The target is a putative bacterial pterin-4-alpha-carbinolamine dehydratase.

Target sequence: MTSLSKQSCEPCRSDSTPLKEEEISTLLSQIPDWERVVTDGTPRLRRSFSFEGYPPCLDFANRVGAIAEEEDHHPQLIIEWGKVTVLWWTHTINGLHRNDFILAARCDEIYQQNR

Starting minibinder sequence: DDDRYVYYFVAVYIDDDGNAVVRVSRFAIDKDGDIYRGDVVMRFKNPDIDVVAFFDDEDETLYVIVRDGNEYYVVAIDDDGNIRFFSFRDDR

This is the structural model for those sequences.
Amino acid sequence: MTSLSKQSCEPCRSDSTPLKEEEISTLLSQIPDWERVVTDGTPRLRRSFSFEGYPPCLDFANRVGAIAEEEDHHPQLIIEWGKVTVLWWTHTINGLHRNDFILAARCDEIYQQNR
Amino acid sequence: DDDRYVYYFVAVYIDDDGNAVVRVSRFAIDKDGDIYRGDVVMRFKNPDIDVVAFFDDEDETLYVIVRDGNEYYVVAIDDDGNIRFFSFRDDR
């Protein structure tokens, strides 16, 4: 099985086919620390990352920002003392695209490298 | 910029847990009416923060600066929606 974090993102178009529930379940199993949440009827991927203090949170947020810039796909970032929460979803389909799972997996790699 | 309207929203409030919250949102609306939203939320245990926001025309970047005691936290959002964070301490 090819690692999600190493897969290439594809442009998401407004007419992209929605992921089947079976596909979503398979993708979620590869990023077990992430959860699917629904906000205002829109599903999103969410994970919180722990740090010691605020400056390490900003460093992590900057690294996440770099992959967001590279892929032109931006998450919601919630930053507080000792914790960064990242949410991925795709606005143009008001839901989850394969890219959201790929980028979530890349956040996990960034976090592992910062240990 | 390219047939796109960009709006910024900065909100400062106290949440239900007593944290000061600074929310910075960027909305890009293209000619077809599709909305692309970027969103940053920063929470601070100290509710007595100071916030300054300004747009720098030369680099087309929104800067939001948050002071929490002697610590300064900066979020910058450029014209393309790319987000950067900085921090520094002022000992003056």

All structures here are computed, and the effect of each substitution is inferred from those predictions rather than measured.

The first step, R37E/F85K, sharply decreases predicted affinity, and the model can no longer place the binder with confidence. In the starting design, binder Arg37 only grazes target His91, while Phe85 rests against target Leu58, Ala61, Asn62, Leu77 and Ile79. Putting a charged lysine on that mostly nonpolar patch is the likelier problem, though the two substitutions are not separated. The starting design remains the current lead.

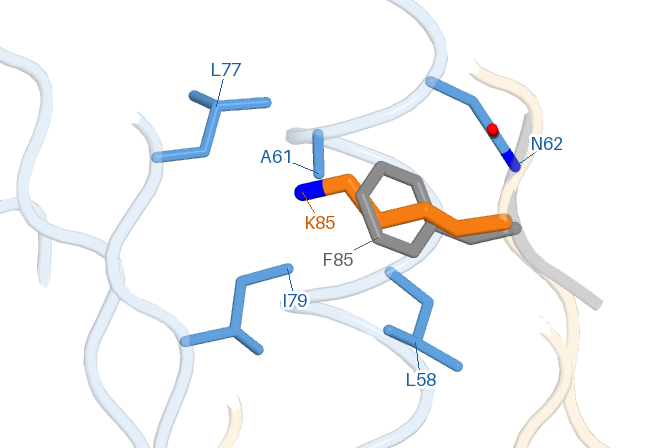
F85K laid onto the earlier pose near target Leu58, Ala61, Asn62, Leu77 and Ile79, with the old side chain gray, the new one orange and target residues blue. Here and below, any dashes link polar atoms that lie close in one sampled model; the discussion ignores those that don't recur across predictions.

N82R leaves predicted affinity about the same. Asparagine and arginine both lie against target Glu69. Although the new positive charge looks like a natural partner for that acid, no salt bridge appears, and Asn82 stays.

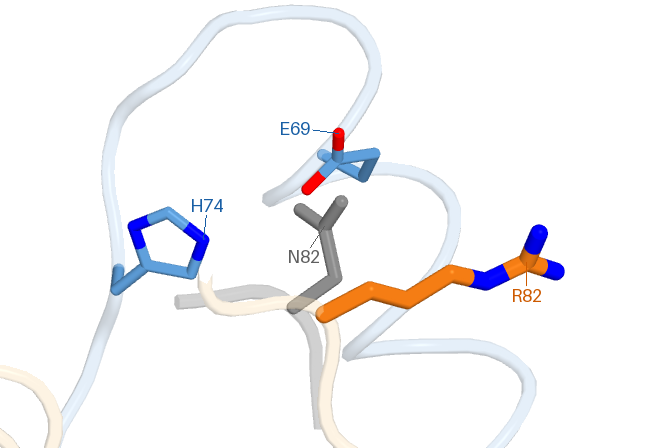
N82R with target Glu69 and His74.

N19W/G38F is predicted to strengthen binding. Neither original residue has a steady contact with the target, but Trp19 now leans on target Glu80 and Phe38 on target His74. The added surface plausibly outweighs the loss of binder Asp39's hydrogen bond to target Gln76 and binder Tyr73's contact with target Leu58. The credit cannot be divided here, and both substitutions enter the current lead.

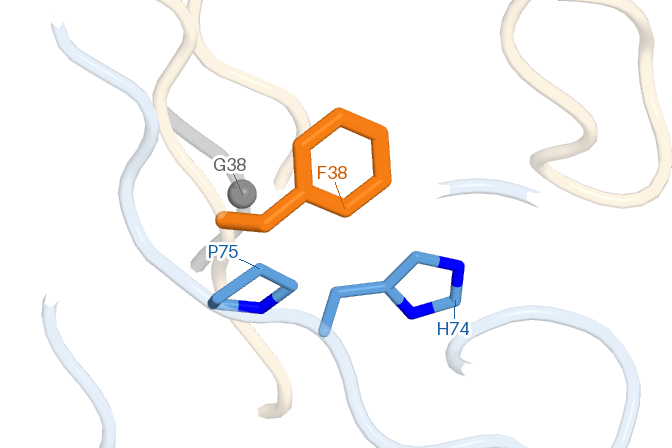
G38F with target His74 and Pro75.

With F85H, predicted affinity decreases and the binder shifts to a different pose. Phenylalanine spans target Leu58, Ala61, Asn62, Leu77 and Ile79, with a backbone hydrogen bond to Asn62, whereas histidine keeps only Leu58. A smaller, more polar ring seems a poor match for this greasy surface, which also fits the earlier lysine variant. Phe85 is retained.

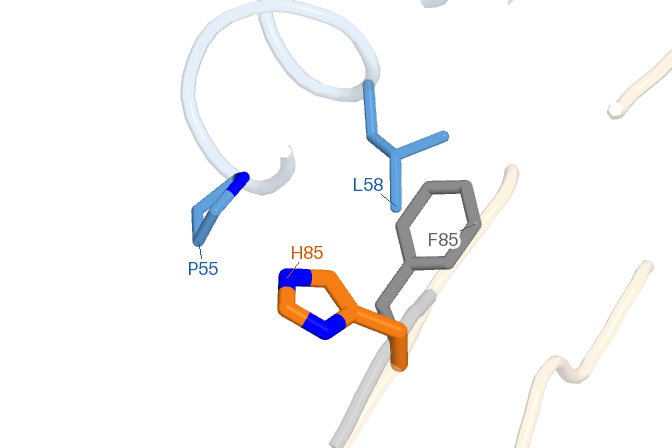
F85H near target Pro55 and Leu58, with the old binder laid onto the new pose.

M42Y is expected to hurt. Methionine touches target Tyr54, and tyrosine extends that contact to Leu58 and Ile79, while binder Asn82 loses a hydrogen bond to target Glu69. Touching more of the target is evidently not enough. A rigid, bulky ring may fit this space less comfortably than the methionine, which stays.

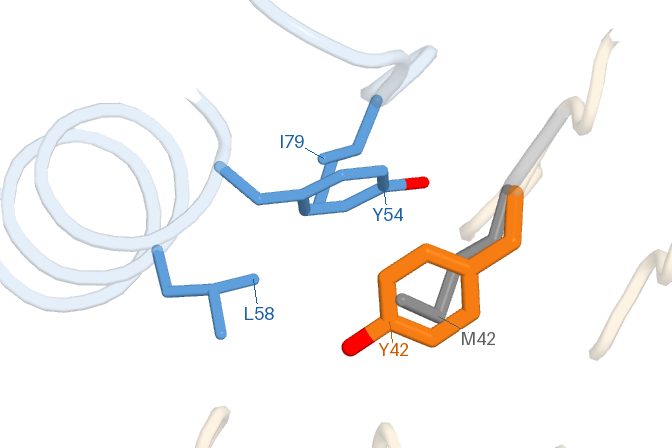
M42Y with target Tyr54, Leu58 and Ile79.

F38Y makes no appreciable difference to predicted affinity. Either ring sits against target His74, and the added hydroxyl finds no hydrogen-bond partner on the target. The shared aromatic ring appears to be the useful part, and the current lead keeps phenylalanine.

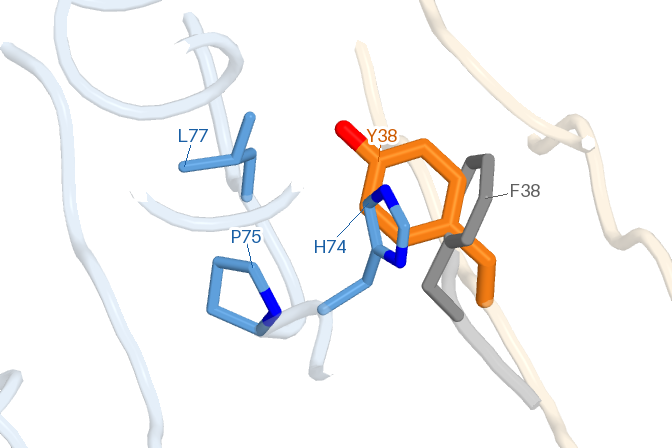
F38Y with target His74, Pro75 and Leu77.

Next, D39L/V41L is predicted to weaken binding. Both positions lie on the binder's third strand, which pairs with a target strand through backbone hydrogen bonds, from residue 39 to Leu77 and from residue 41 to Leu77 and Ile79. Those bonds survive, as do the side-chain contacts with target Gln76 and Ile78. The contacts therefore do not explain the loss, and neither leucine is adopted.

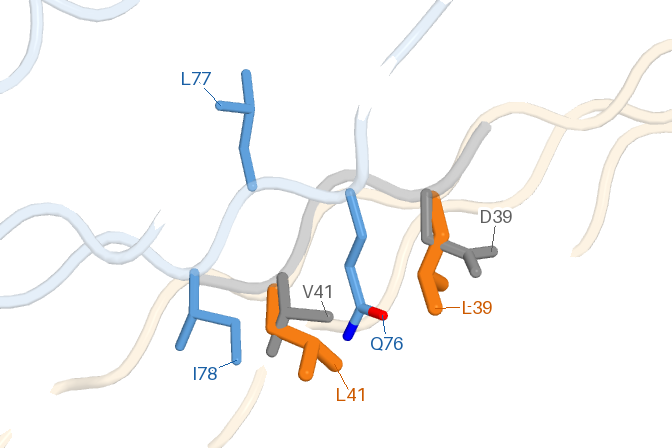
D39L/V41L with target Gln76, Leu77 and Ile78.

Predicted affinity decreases with M42F/N82Y. Phe42 touches target Ile79 instead of Tyr54, and Tyr82 stays against target Glu69 but lacks the hydrogen bond that asparagine makes. Either change could be responsible, although the result agrees with M42Y in suggesting that position 42 dislikes a ring. The current lead is unchanged.

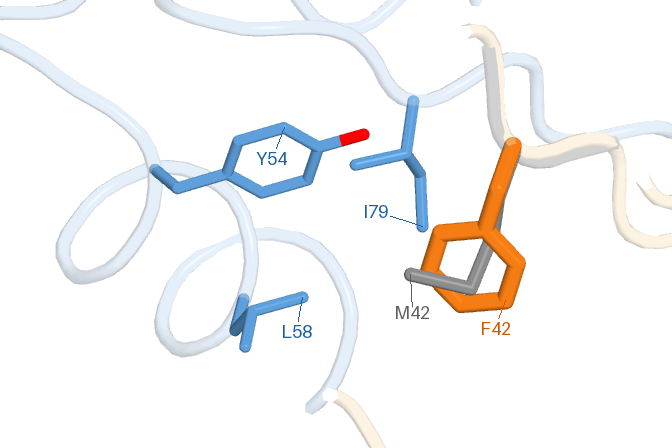
M42F with target Tyr54, Leu58 and Ile79.

Y36Q is essentially neutral for predicted binding. Tyrosine rests on Thr92 in a target loop, while glutamine makes no lasting contact. Since the interaction can disappear at no evident cost, it probably contributes little. With nothing gained either, Tyr36 remains.

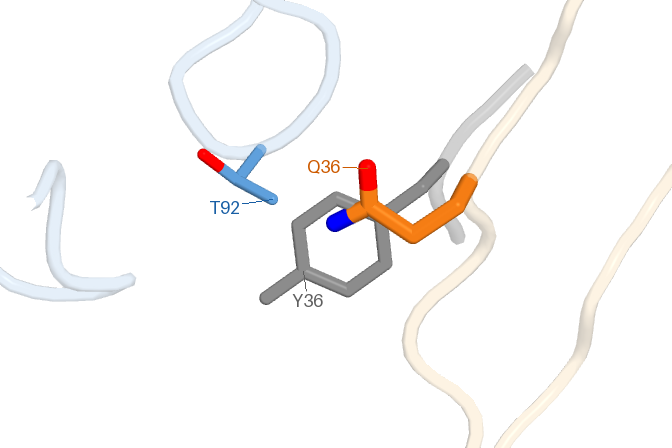
Y36Q with target Thr92.

The pair D34N/R43Y is expected to hurt. Binder Asp34 merely brushes target Ser14, and asparagine has no steady contact. At position 43, tyrosine preserves the backbone hydrogen bonds to target Tyr54 and Ile79 and the contact with Ile78. It also touches target Glu80, but cannot reproduce arginine's salt bridge, and binder Trp19 loses its contact with that glutamate. The missing charge pair is a plausible cause, though this step alone cannot show it. Both substitutions are dropped.

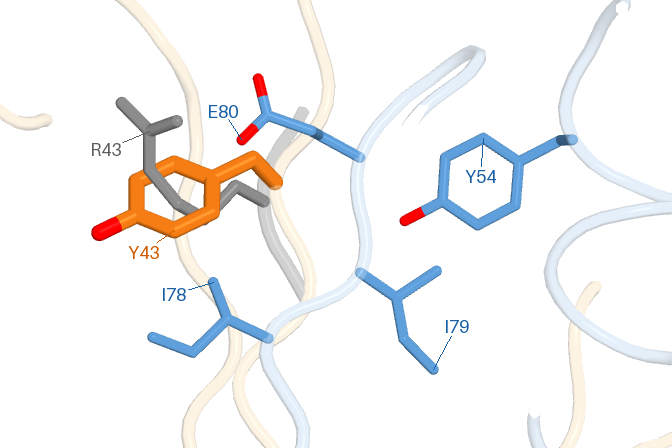
R43Y with target Tyr54, Ile78, Ile79 and Glu80.

R37I increases predicted affinity. Arginine has no steady partner on the target, whereas isoleucine settles against His91. Its neighbors engage more closely too: binder Phe38 adds contacts with target Pro75 and Leu77, and Asp39 gains a backbone hydrogen bond to Pro75, although Asn82 loses its bond to target Glu69. Isoleucine is nonpolar and favors strand geometry, so it may both cover the histidine and help extend the strand pairing. Ile37 joins the current lead.

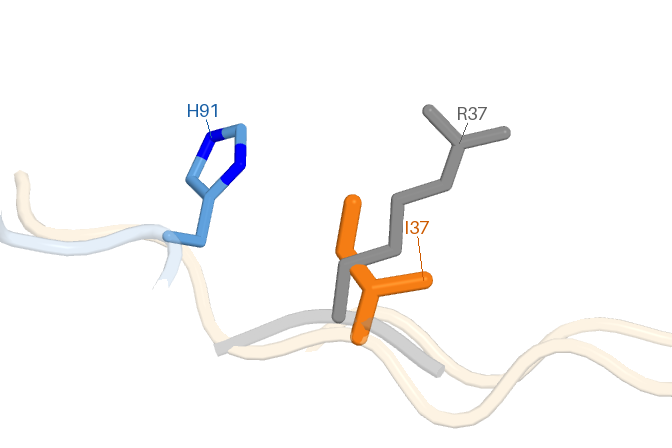
R37I with target His91.

M42L is predicted to strengthen binding. Methionine at this point touches target Tyr54 and Ile79, and leucine keeps only Tyr54. Elsewhere, binder Phe85 loses target Leu77, but Arg26 gains a salt bridge to target Glu69 and lies against His74, with a hydrogen bond to it. Given the results with aromatic rings at 42, a compact aliphatic side chain may let the whole binder seat better. Leu42 is carried forward.

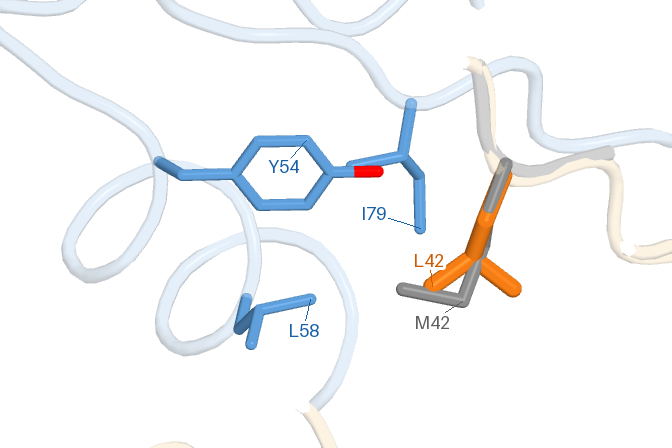
M42L with target Tyr54, Leu58 and Ile79.

A large decrease in predicted affinity follows R26I/I83L. Isoleucine at 26 gives up all of arginine's interactions with target Glu69 and His74, while position 83 only skims target Asn62 before and after. Binder Asp34 and Tyr36 also come away from target Thr92, and Asp39 loses its backbone bond to Pro75. The contacts point toward Arg26 as an anchor for this end of the interface, although I83L could share the blame. Neither substitution is kept.

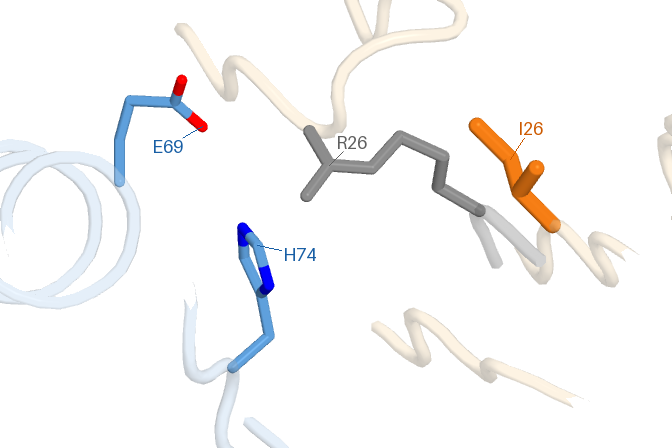
R26I with target Glu69 and His74.

V40K/R43F is predicted to weaken binding severely, leaving no reliable placement for the binder. In the current lead, Val40 lightly touches target Leu77 and Ile79, so lysine would bring a charge close to nonpolar side chains. Phenylalanine at 43, meanwhile, cannot form the salt bridge to target Glu80. Either or both could disrupt the paired strand, and the variant is set aside.

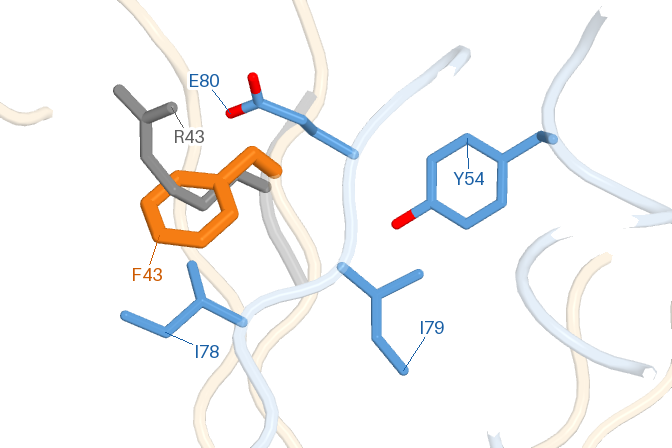
R43F laid onto the earlier pose near target Tyr54, Ile78, Ile79 and Glu80.

F38N decreases predicted affinity. Phenylalanine covers target Gly65, His74, Pro75 and Leu77, while asparagine reaches only His74, albeit with a hydrogen bond. Binder Arg26 loses its salt bridge to target Glu69 and its hydrogen bond to His74, and Arg4 loses a salt bridge to target Asp72. Binder Asn82 and Phe85 recover their earlier interactions with target Glu69 and Leu77, apparently without making up the difference. Since tyrosine is tolerated here, a broad ring seems to matter more than a polar bond, and Phe38 stays.

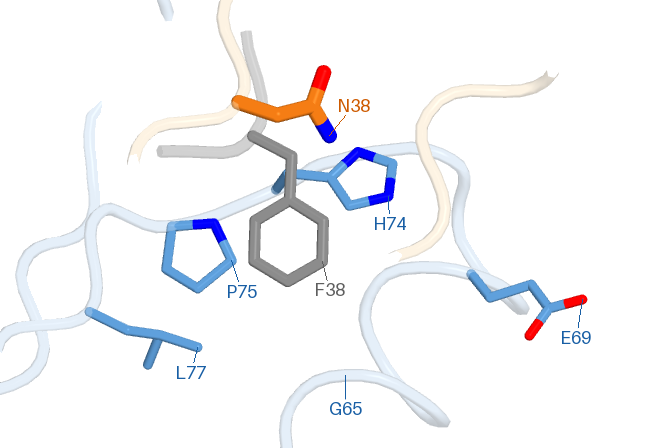
F38N with target Gly65, Glu69, His74, Pro75 and Leu77.

Y73W is expected to hurt. Tyrosine touches target Tyr54, and the larger tryptophan also reaches Leu58 and Ile79. The surroundings rearrange: binder Asp68 and Glu71 pick up interactions with Tyr54, and Arg43 lies against target Glu80, but Arg43's backbone bond to Tyr54 and Phe44's contact with it are lost. Extra bulk may disturb how the paired strand meets Tyr54, so the current lead keeps Tyr73.

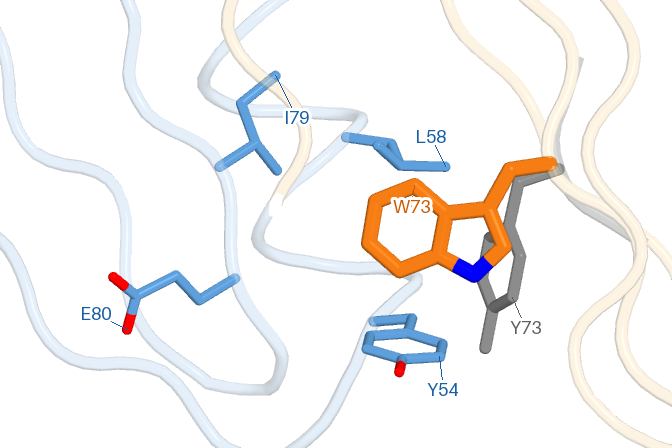
Y73W with target Tyr54, Leu58, Ile79 and Glu80.

Predicted affinity holds roughly steady with V41W. Like valine, tryptophan makes backbone hydrogen bonds to target Leu77 and Ile79 and rests on Ile78, although binder Asp39 loses a hydrogen bond to target Gln76 that it had regained. There seems to be room for a large side chain here but no reward for it, and Val41 is retained.

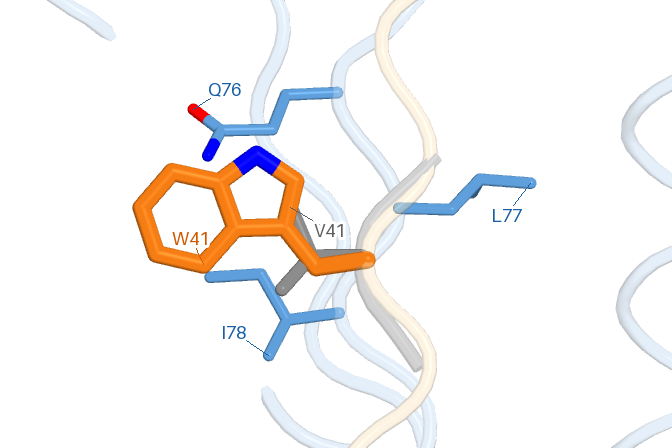
V41W with target Gln76, Leu77 and Ile78.

R43Y, this time alone, is predicted to weaken binding. As before, the backbone bonds to target Tyr54 and Ile79 and the contact with Ile78 persist. The salt bridge to target Glu80 gives way to simple contact, and binder Trp19 again parts from that residue. The substitution is thus unfavorable without D34N, supporting the inference that Glu80 prefers a positive partner here. Arg43 stays.

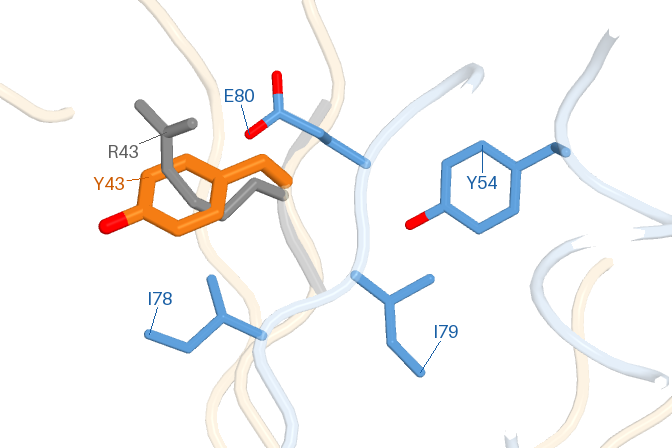
R43Y with target Tyr54, Ile78, Ile79 and Glu80.

The best design overall carries N19W/R37I/G38F/M42L. Its predicted affinity is far higher than that of the starting design, and its interface is modelled with confidence.

Final sequence: DDDRYVYYFVAVYIDDDGWAVVRVSRFAIDKDGDIYIFDVVLRFKNPDIDVVAFFDDEDETLYVIVRDGNEYYVVAIDDDGNIRFFSFRDDR

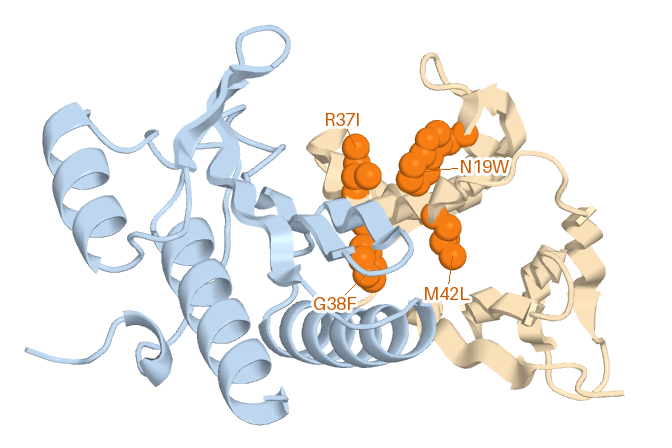
The whole final complex, with the target pale blue, the binder pale orange and side chains that differ from the start as orange spheres.

For this target, the predictions favor a binder strand that pairs with the stretch from Pro75 to Ile79, using the backbone of binder positions 39, 41 and 43. Around that pairing, they favor well-fitted nonpolar side chains: isoleucine at 37 against target His91, an aromatic ring at 38 over His74 and Pro75, leucine at 42 beside Tyr54, and phenylalanine at 85 on the helix bearing Leu58, Ala61 and Asn62. They also favor positive partners for the target's acids, with Arg43 facing Glu80 and, on less direct evidence, Arg26 facing Glu69. Trp19 adds contact with Glu80 but is never tested alone.

The predictions are more permissive about glutamine at binder position 36, tryptophan at 41 and arginine at 82. They argue against more polar replacements such as asparagine at 38 or histidine at 85, against trading away the arginine salt bridges, and probably against lysine beside target Leu77 and Ile79. They also discourage added bulk near target Tyr54, where a ring at 42 or tryptophan at 73 can touch more of the target and still lower predicted affinity.